# Shaping a minibinder for an Xcc1710-like domain

The binder covers a helical face of an Xcc1710-like domain-containing protein from Gammaproteobacteria, along with the neighbouring strands. This surface mixes nonpolar side chains with charged ones.

Target sequence: MKFTLDTVSSVNVIRAYAPGRINVNDRLLHTSFVISAATLIENWTPRRAEDISLESLEVALALEPEILVIGTGAQLQFLDARLSAAIQGRGIGLEVLDTAAACRTYTVLISENRKVAAALLMI

Starting design, a 90-residue minibinder: QNLSKYRFEIMIRYLRVMARRGGFFDEDNRKAMSADISSLQEYVEANGYSEEFSYLLDELQKSLDDPAKFAELASQLEDEWAEVKAEMQQ

Predicted structure:
């Protein structure tokens, strides 16, 4: 029918990923961000996966997601085991992926009405 | 070496989601989808699923400018994976 539905504009969806840019709804984002169905937080502060911490993730954790997806940039990077354990210890499902895969996972989970937040490095 | 089974299943579901959204009108989306399909092609070859999936994945690559055909093929891909999984459990 139509490609631009009003219901799409009420939920944050990732429409496209390419290195250095991600299309969220009708916007093109070039910096790291945190996203959920209702919330978009631009200019997320970590620049590398090793900079990710509970403090930097608090903006995502405050959204109280059931599933947290972390995009580590162009390459998959592993989080500190203590950080991963701390997140999982809060009862949060954790997926750590390269950012392209994180975008795809967010897209699928949003379409299935899961309470997901994604914290995505743009590197 | 290859995608995990979980990431492969996520990718299949992702293709169906993107087919339903009609995101083939943007050239960047078509390029990204072609790369995603190539990743699936590499996975099926590396894991011995070429007989089941290679034809569908080749057809998906050819249908990026035909949203209705792409959507049909994406649905068939998901159905085929469900059948393969069911056979593994028997």
């Amino acid at each position: 029918m139509k490609f631009t539905l009003d219901t799409v504009s009420s939920v944050n969806v990732i429409r496209a990923y390419a290195p250095g840019r991600i299309n969220v709804n009708d916007r093109l984002l070039h910096t790291s961000f945190v996203i959920s169905a209702a919330t978009l937080i631009e200019n997320w502060t970590p620049r590398r996966a090793e900079d990710i911490s509970l403090e930097s993730l608090e903006v995502a954790l405050a959204l109280e997601p059931e599933i947290l997806v972390i995009g580590t940039g162009a390459q998959l990077q592993f989080l500190d085991a203590r950080l991963s354990a701390a997140i999982q210890g809060r009862g949060i499902g954790l997926e750590v992926l390269d950012t392209a895969a994180a975008c795809r996972t967010y897209t699928v989970l949003i379409s299935e009405n899961r309470k997901v937040a994604a914290a995505l490095l743009m590197i | 070496q290859n995608l995990s089974k979980y990431r492969f299943e996520i990718m299949i579901r992702y293709l169906r989601v993107m087919a339903r959204r009609g995101g083939f009108f943007d050239e960047d989306n078509r390029k990204a989808m072609s790369a995603d399909i190539s990743s699936l092609q590499e996975y099926v070859e590396a894991n011995g699923y070429s007989e089941e999936f290679s034809y569908l994945l080749d057809e998906l690559q050819k249908s990026l400018d035909d949203p209705a055909k792409f959507a049909e093929l994406a649905s068939q891909l998901e159905d085929e994976w469900a059948e393969v999984k069911a056979e593994m459990q028997q």

All structures and outcomes here are model predictions, not laboratory measurements. Each variant is built on the current lead and compared with it. Mutated residues belong to the binder, and target residues are marked as such.

## The helical face and its surroundings

Met88, in the binder's fourth helix, has no lasting target contact. Is Met88 to Leu a predicted improvement or a regression? Neither; it performs on par, and the starting design remains the lead. Leucine also stays clear of the target.

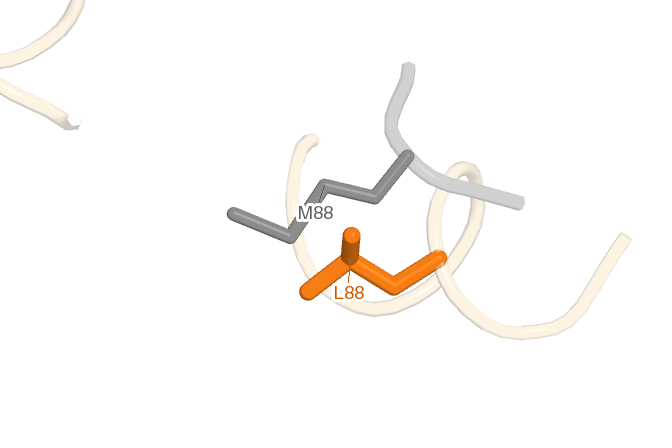
Met88 to Leu, with no target residue near enough to draw; close-ups show old side chains in gray, new ones in orange and target residues in blue. Here and below, any dashes link polar atoms that lie close in one sampled model; only those that persist from model to model count as bonds in the text.

Tyr6 rests on target Glu95, Val17 meets target Ser111, Ala32 grazes target Tyr17, and Asp36 pairs with target Arg104. Is a variant with Tyr6 to Leu, Val17 to Ile, Ala32 to Phe and Asp36 to Gln expected to keep, gain or lose binding? It is likely to lose a great deal, and no reliable placement emerges. Removing a ring and a salt bridge may contribute, but the mutations cannot be separated.

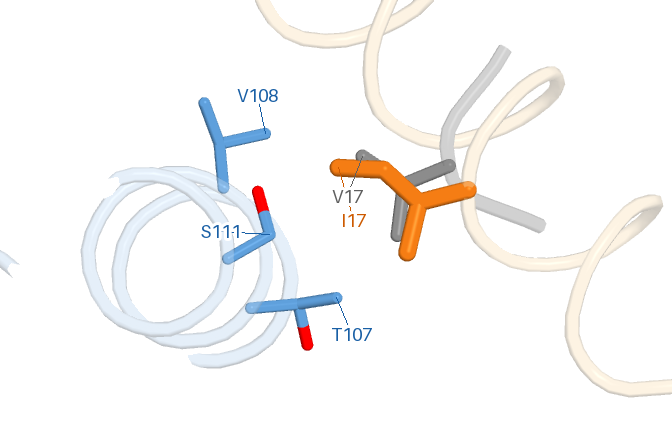
Val17 to Ile beside target Thr107, Val108 and Ser111.

Met11 lies against target Arg104, and Tyr14 spans target Arg104, Thr107 and Val108. Binder Arg21 touches target Val13 and hydrogen-bonds to the backbone of target Ile14, while Phe25 has no stable contact. Is predicted binding worse after Met11 to Gly, Tyr14 to Arg, Arg21 to Asn and Phe25 to Tyr? Yes, far worse, with no dependable pose. Glycine may weaken the helix, and arginine at 14 would bring positive charge toward target Arg104.

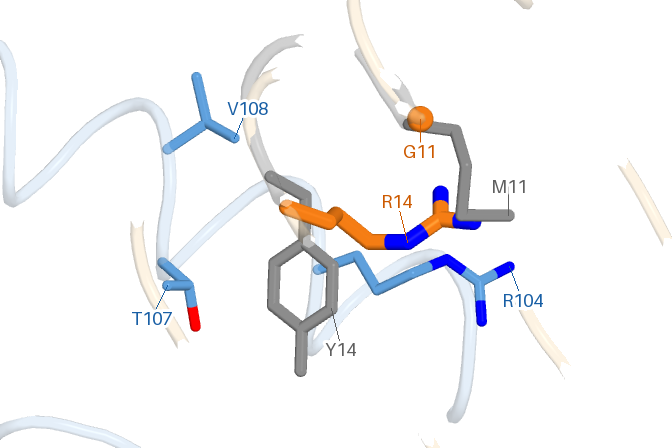
Tyr14 to Arg and Met11 to Gly, laid onto the earlier design's pose, with target Arg104, Thr107 and Val108.

Ile10 sits against target Val108, and Ala32 skims target Tyr17. Would Ile10 to Asp with Ala32 to Leu improve the modelled binding? No, it is a major setback. Leu32 settles against target Tyr17 and Ala18, but Asp10 only brushes target Thr105 and Val108. Placing a charge at a nonpolar contact is the likelier cost.

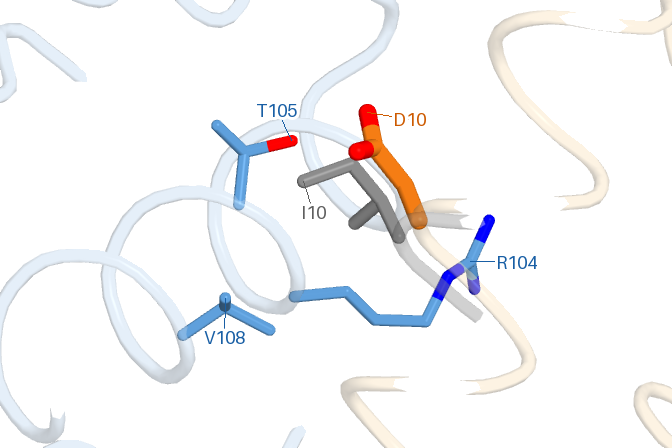
Ile10 to Asp near target Arg104, Thr105 and Val108.

Tyr14 and Val17 lie along the target helix, Phe25 has no regular partner, and Asp28 forms a salt bridge with target Arg21. Should we expect a boost from Tyr14 to Arg, Val17 to Ala, Phe25 to Trp and Asp28 to Lys? No, expect a steep decline, with the binder's position left uncertain. Lost packing and two new positive charges near target arginines could each play a part.

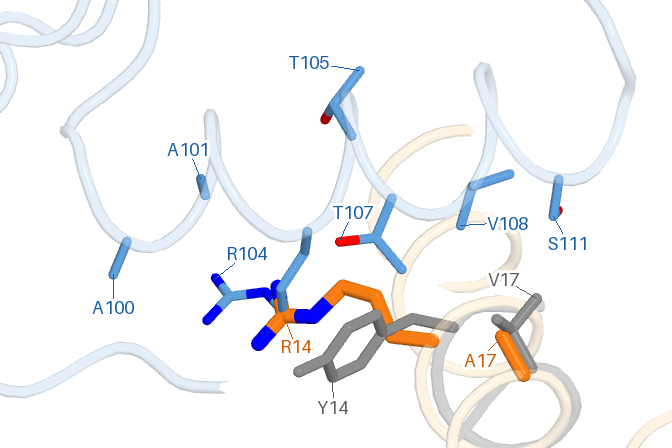
Tyr14 to Arg and Val17 to Ala, laid onto the earlier design's pose, with target residues including Arg104, Thr107, Val108 and Ser111.

Tyr14 covers target Arg104, Thr107 and Val108. Does Tyr14 to Asp alone improve predicted binding? No, it makes it much worse, and no trustworthy pose remains. With both charges faring badly here, the position probably needs the ring's broad packing surface. A possible salt bridge appears to be no substitute.

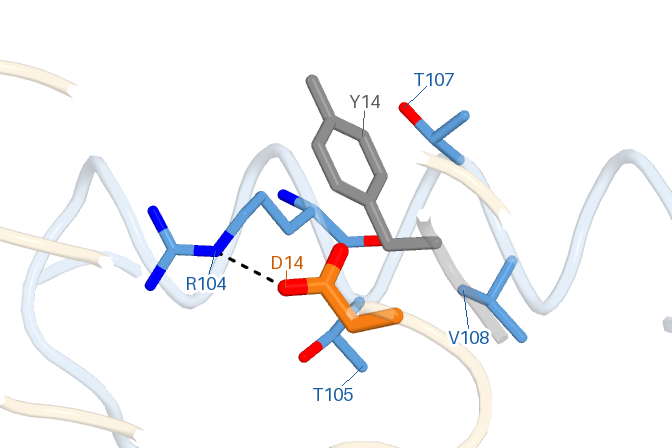
Tyr14 to Asp beside target Arg104, Thr105, Thr107 and Val108.

## The patch around target Leu97 and Thr105

Arg7 leans on target Leu97 and pairs with target Asp98, but lies near the positive target Arg104. Is Arg7 to Met a predicted improvement or a regression? An improvement, and it becomes the current lead. Met7 nestles against target Leu97 and Ala101. Nonpolar packing and relief from repulsion seem to outweigh the lost salt bridge.

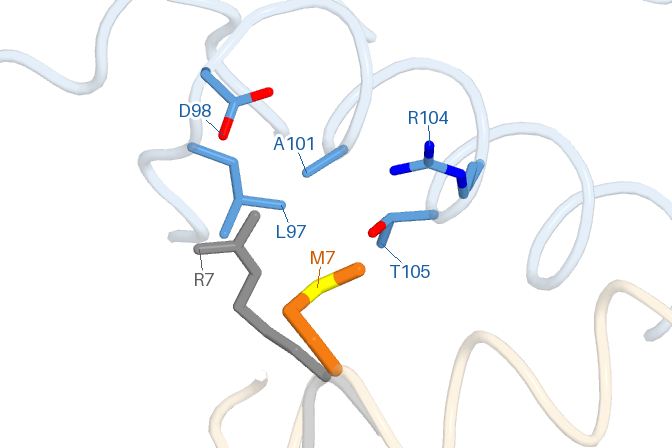
Arg7 to Met among target Leu97, Asp98, Ala101, Arg104 and Thr105.

Tyr6 contacts target Glu95, while the loop residue Phe24 has no lasting contact. Is Tyr6 to Phe with Phe24 to Leu expected to keep, gain or lose binding? It is likely to gain, and both mutations carry forward. Phe6 reaches target Glu95, Leu97 and Thr105, while Leu24 stays off the target. Asp28 recovers its salt bridge with target Arg21, and Asp36 adds packing against target Arg104. Losing the hydroxyl may help the ring settle, though neither mutation is tested alone.

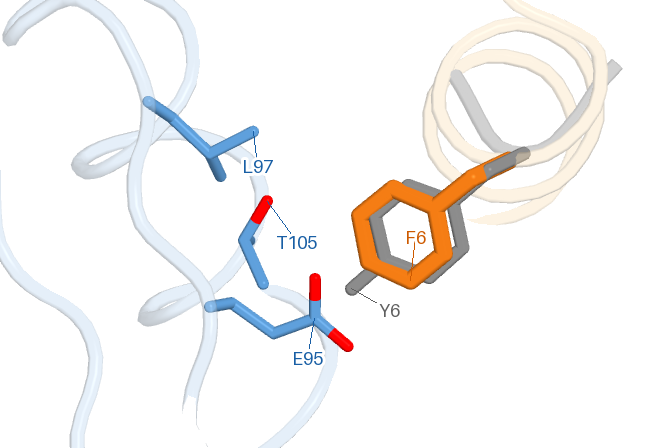
Tyr6 to Phe with target Glu95, Leu97 and Thr105.

Ala19, in the first helix, does not engage the target. Is predicted binding worse after Ala19 to Gly? No, it is about the same, and the lead stands. Glycine makes no contact either, and any cost to the helix goes unseen.

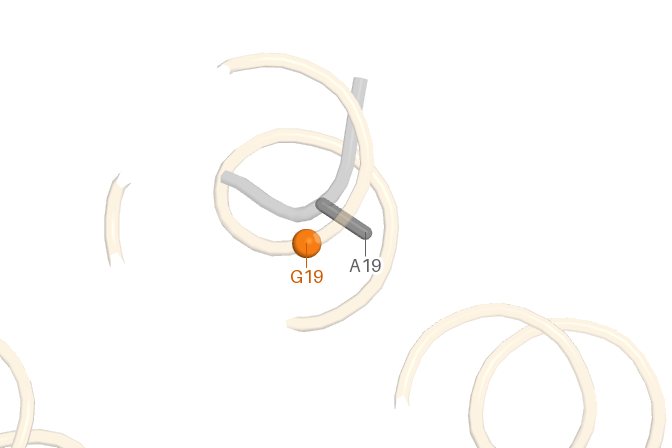
Ala19 to Gly, with no target residue near enough to draw.

Ile10 now fits against target Arg104, Thr105 and Val108. Would swapping the current lead for the Ile10 to Leu variant improve modelled binding? No, it is a setback. Leucine touches the same residues, so the contacts do not explain the loss. Isoleucine's branching may simply fit better.

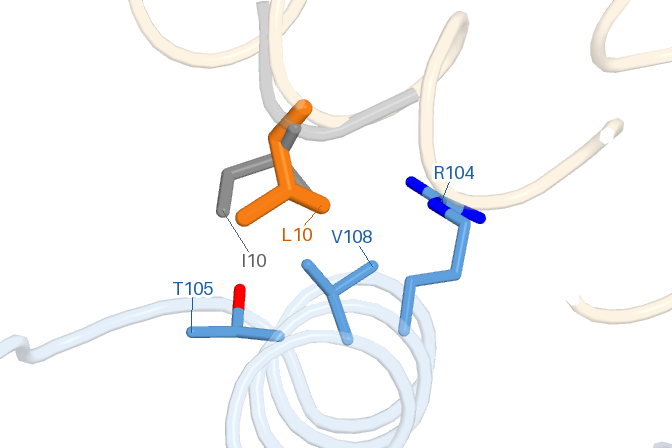
Ile10 to Leu against target Arg104, Thr105 and Val108.

Met7 covers target Leu97 and Ala101, and Ile10 sits on the target helix. Arg13 touches target Val108 and pairs with target Glu112, while Asp36 pairs with target Arg104. Should we expect a boost from Met7 to Phe, Ile10 to Tyr, Arg13 to Gly and Asp36 to Trp? No, expect a sharp decline, without a credible pose. The larger rings may crowd the interface, and the variant also gives up salt bridges.

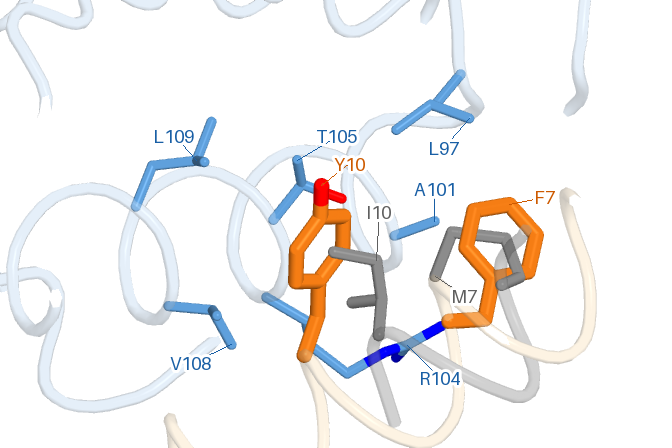
Ile10 to Tyr and Met7 to Phe near target Leu97, Ala101, Arg104, Thr105, Val108 and Leu109.

## Target Arg104 and the rim of the site

Met11 now only grazes target Arg104. Binder Arg21 hydrogen-bonds to the backbone of target Ile14 but sits near target Arg15, while Gln61 and Asp65 have no stable contacts. Do Met11 to Asp, Arg21 to Asn, Gln61 to Glu and Asp65 to Glu improve predicted binding? Yes, and all four enter the current lead. Asp11 lies against target Arg104 and forms a salt bridge with it. Asn21 loses the hydrogen bond and just brushes target Arg15, while both glutamates stay off the target. Better charge matching is a plausible reason, but no single mutation can take the credit.

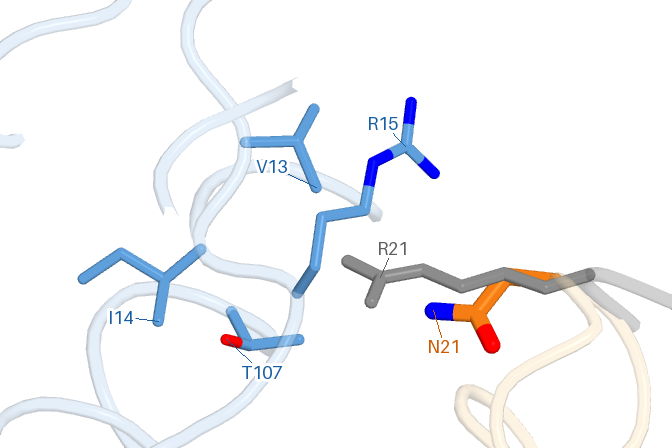
Arg21 to Asn near target Val13, Ile14, Arg15 and Thr107.

Gly22, in the loop after the first helix, has no regular target contact. Is Gly22 to Pro a predicted improvement or a regression? A regression. Pro22 skims target Asp6, Asn21 hydrogen-bonds to the backbone of target Leu5, and Phe6 and Val17 add packing on target Leu97 and Val108, respectively. These gains do not explain the decline; proline may strain a turn that suits glycine.

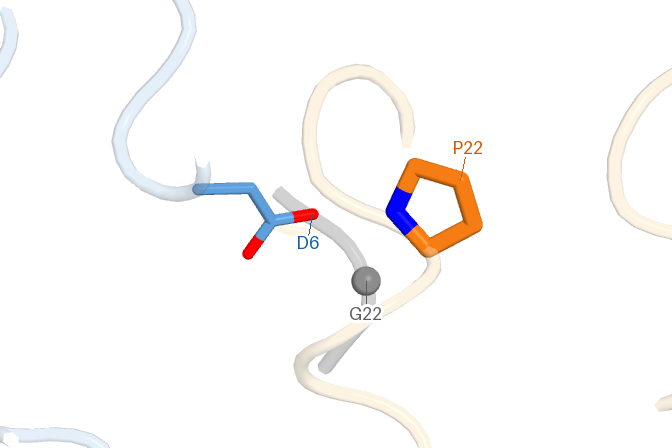
Gly22 to Pro near target Asp6.

Asp26, in the same loop, has no steady partner on the target. Is Asp26 to Asn expected to keep, gain or lose binding? It is likely to keep it, and the lead is unchanged. Asn26 only brushes target Ala16, suggesting that charge matters little here.

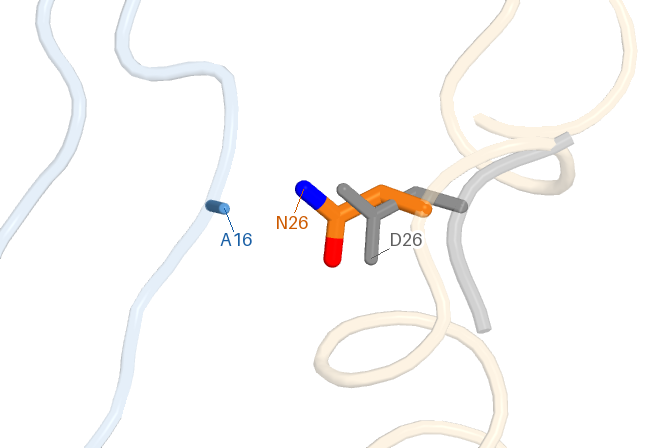
Asp26 to Asn near target Ala16.

Neither Gly22 nor Ala32 holds a contact in the current lead. Is predicted binding worse after Gly22 to Pro with Ala32 to Glu? Yes, it is worse. Pro22 grazes target Asp6, and Glu32 grazes target Tyr17. Asn21 packs against target Leu5 and bonds to its backbone, but Arg20 approaches the like-charged target Lys2. Proline alone also lowers predicted binding, so the glutamate need not be responsible.

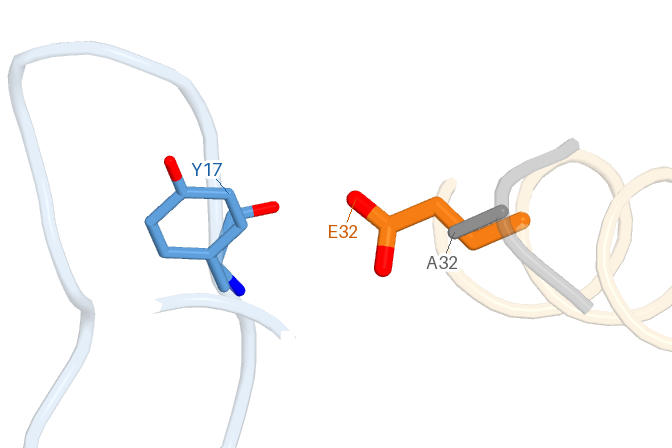
Ala32 to Glu near target Tyr17.

Phe6 rests on target Glu95 and Thr105, while Asp36 packs and pairs with target Arg104. Would Phe6 to Gln with Asp36 to Thr improve modelled binding? No, it is a setback. Gln6 hydrogen-bonds to target Glu95 and Asp28 gains contact with target Ala18, but Thr36 hardly reaches target Arg104. These new contacts apparently cannot replace the ring and the salt bridge together.

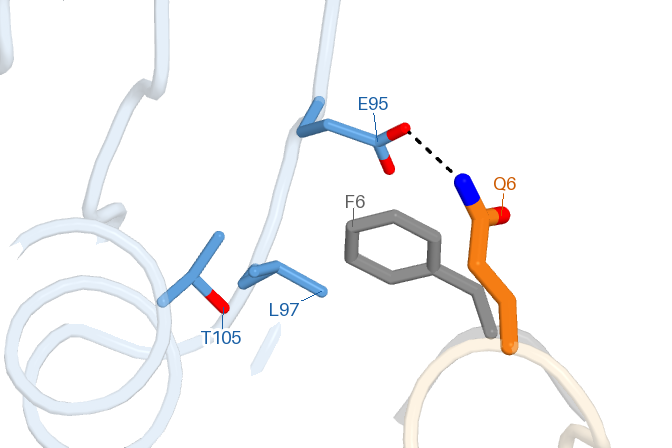
Phe6 to Gln with target Glu95, Leu97 and Thr105.

Asp26 in the loop and Glu78 in the fourth helix both lack lasting contacts. Should we expect a boost from Asp26 to Asn with Glu78 to Tyr? No, expect essentially no change, so the lead stays. Asn26 again skims target Ala16, and Tyr78 remains off the target.

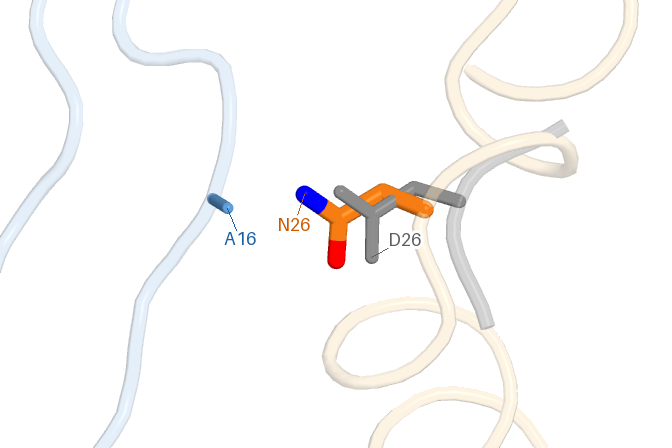
Asp26 to Asn, from the variant with Glu78 to Tyr, near target Ala16.

## What this target wants from a binder

The best design carries Tyr6 to Phe, Arg7 to Met, Met11 to Asp, Arg21 to Asn, Phe24 to Leu, Gln61 to Glu and Asp65 to Glu. It is predicted to bind far better than the starting design, with a confidently modelled interface.

Final sequence: QNLSKFMFEIDIRYLRVMARNGGLFDEDNRKAMSADISSLQEYVEANGYSEEFSYLLDELEKSLEDPAKFAELASQLEDEWAEVKAEMQQ

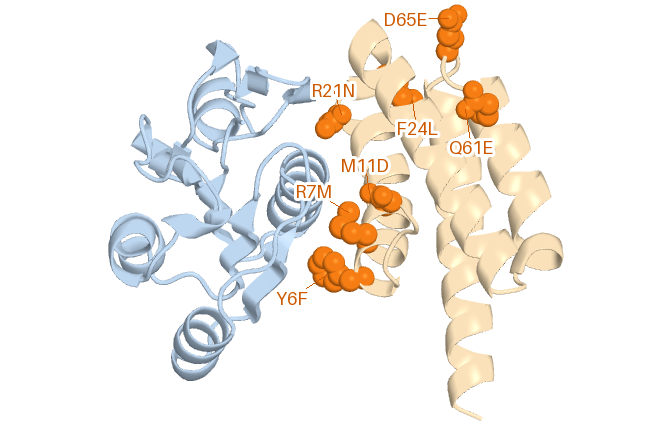
The whole final complex, with the target in pale blue, the binder in pale orange and side chains that differ from the start as orange spheres.

The predictions favor a largely nonpolar stripe along the binder's first helix. It has an aromatic Phe6 against target Glu95 and Thr105, an uncharged Met7 on target Leu97 and Ala101, and a branched Ile10 on target Thr105 and Val108. The ring of Tyr14 spans target Arg104, Thr107 and Val108, with Val17 beside target Ser111. Single mutations give the clearest support for positions 7, 10 and 14.

Around that stripe, the predictions favor complementary charges: Asp11 and Asp36 for target Arg104, Asp28 for target Arg21, and Arg13 for target Glu112. Asn29 adds a hydrogen bond to the backbone of target Arg15. None of these is tested in isolation.

The predictions argue against charge at positions 10 and 14, even a conservative leucine at 10, proline at 22, and positive side chains near the target's arginines.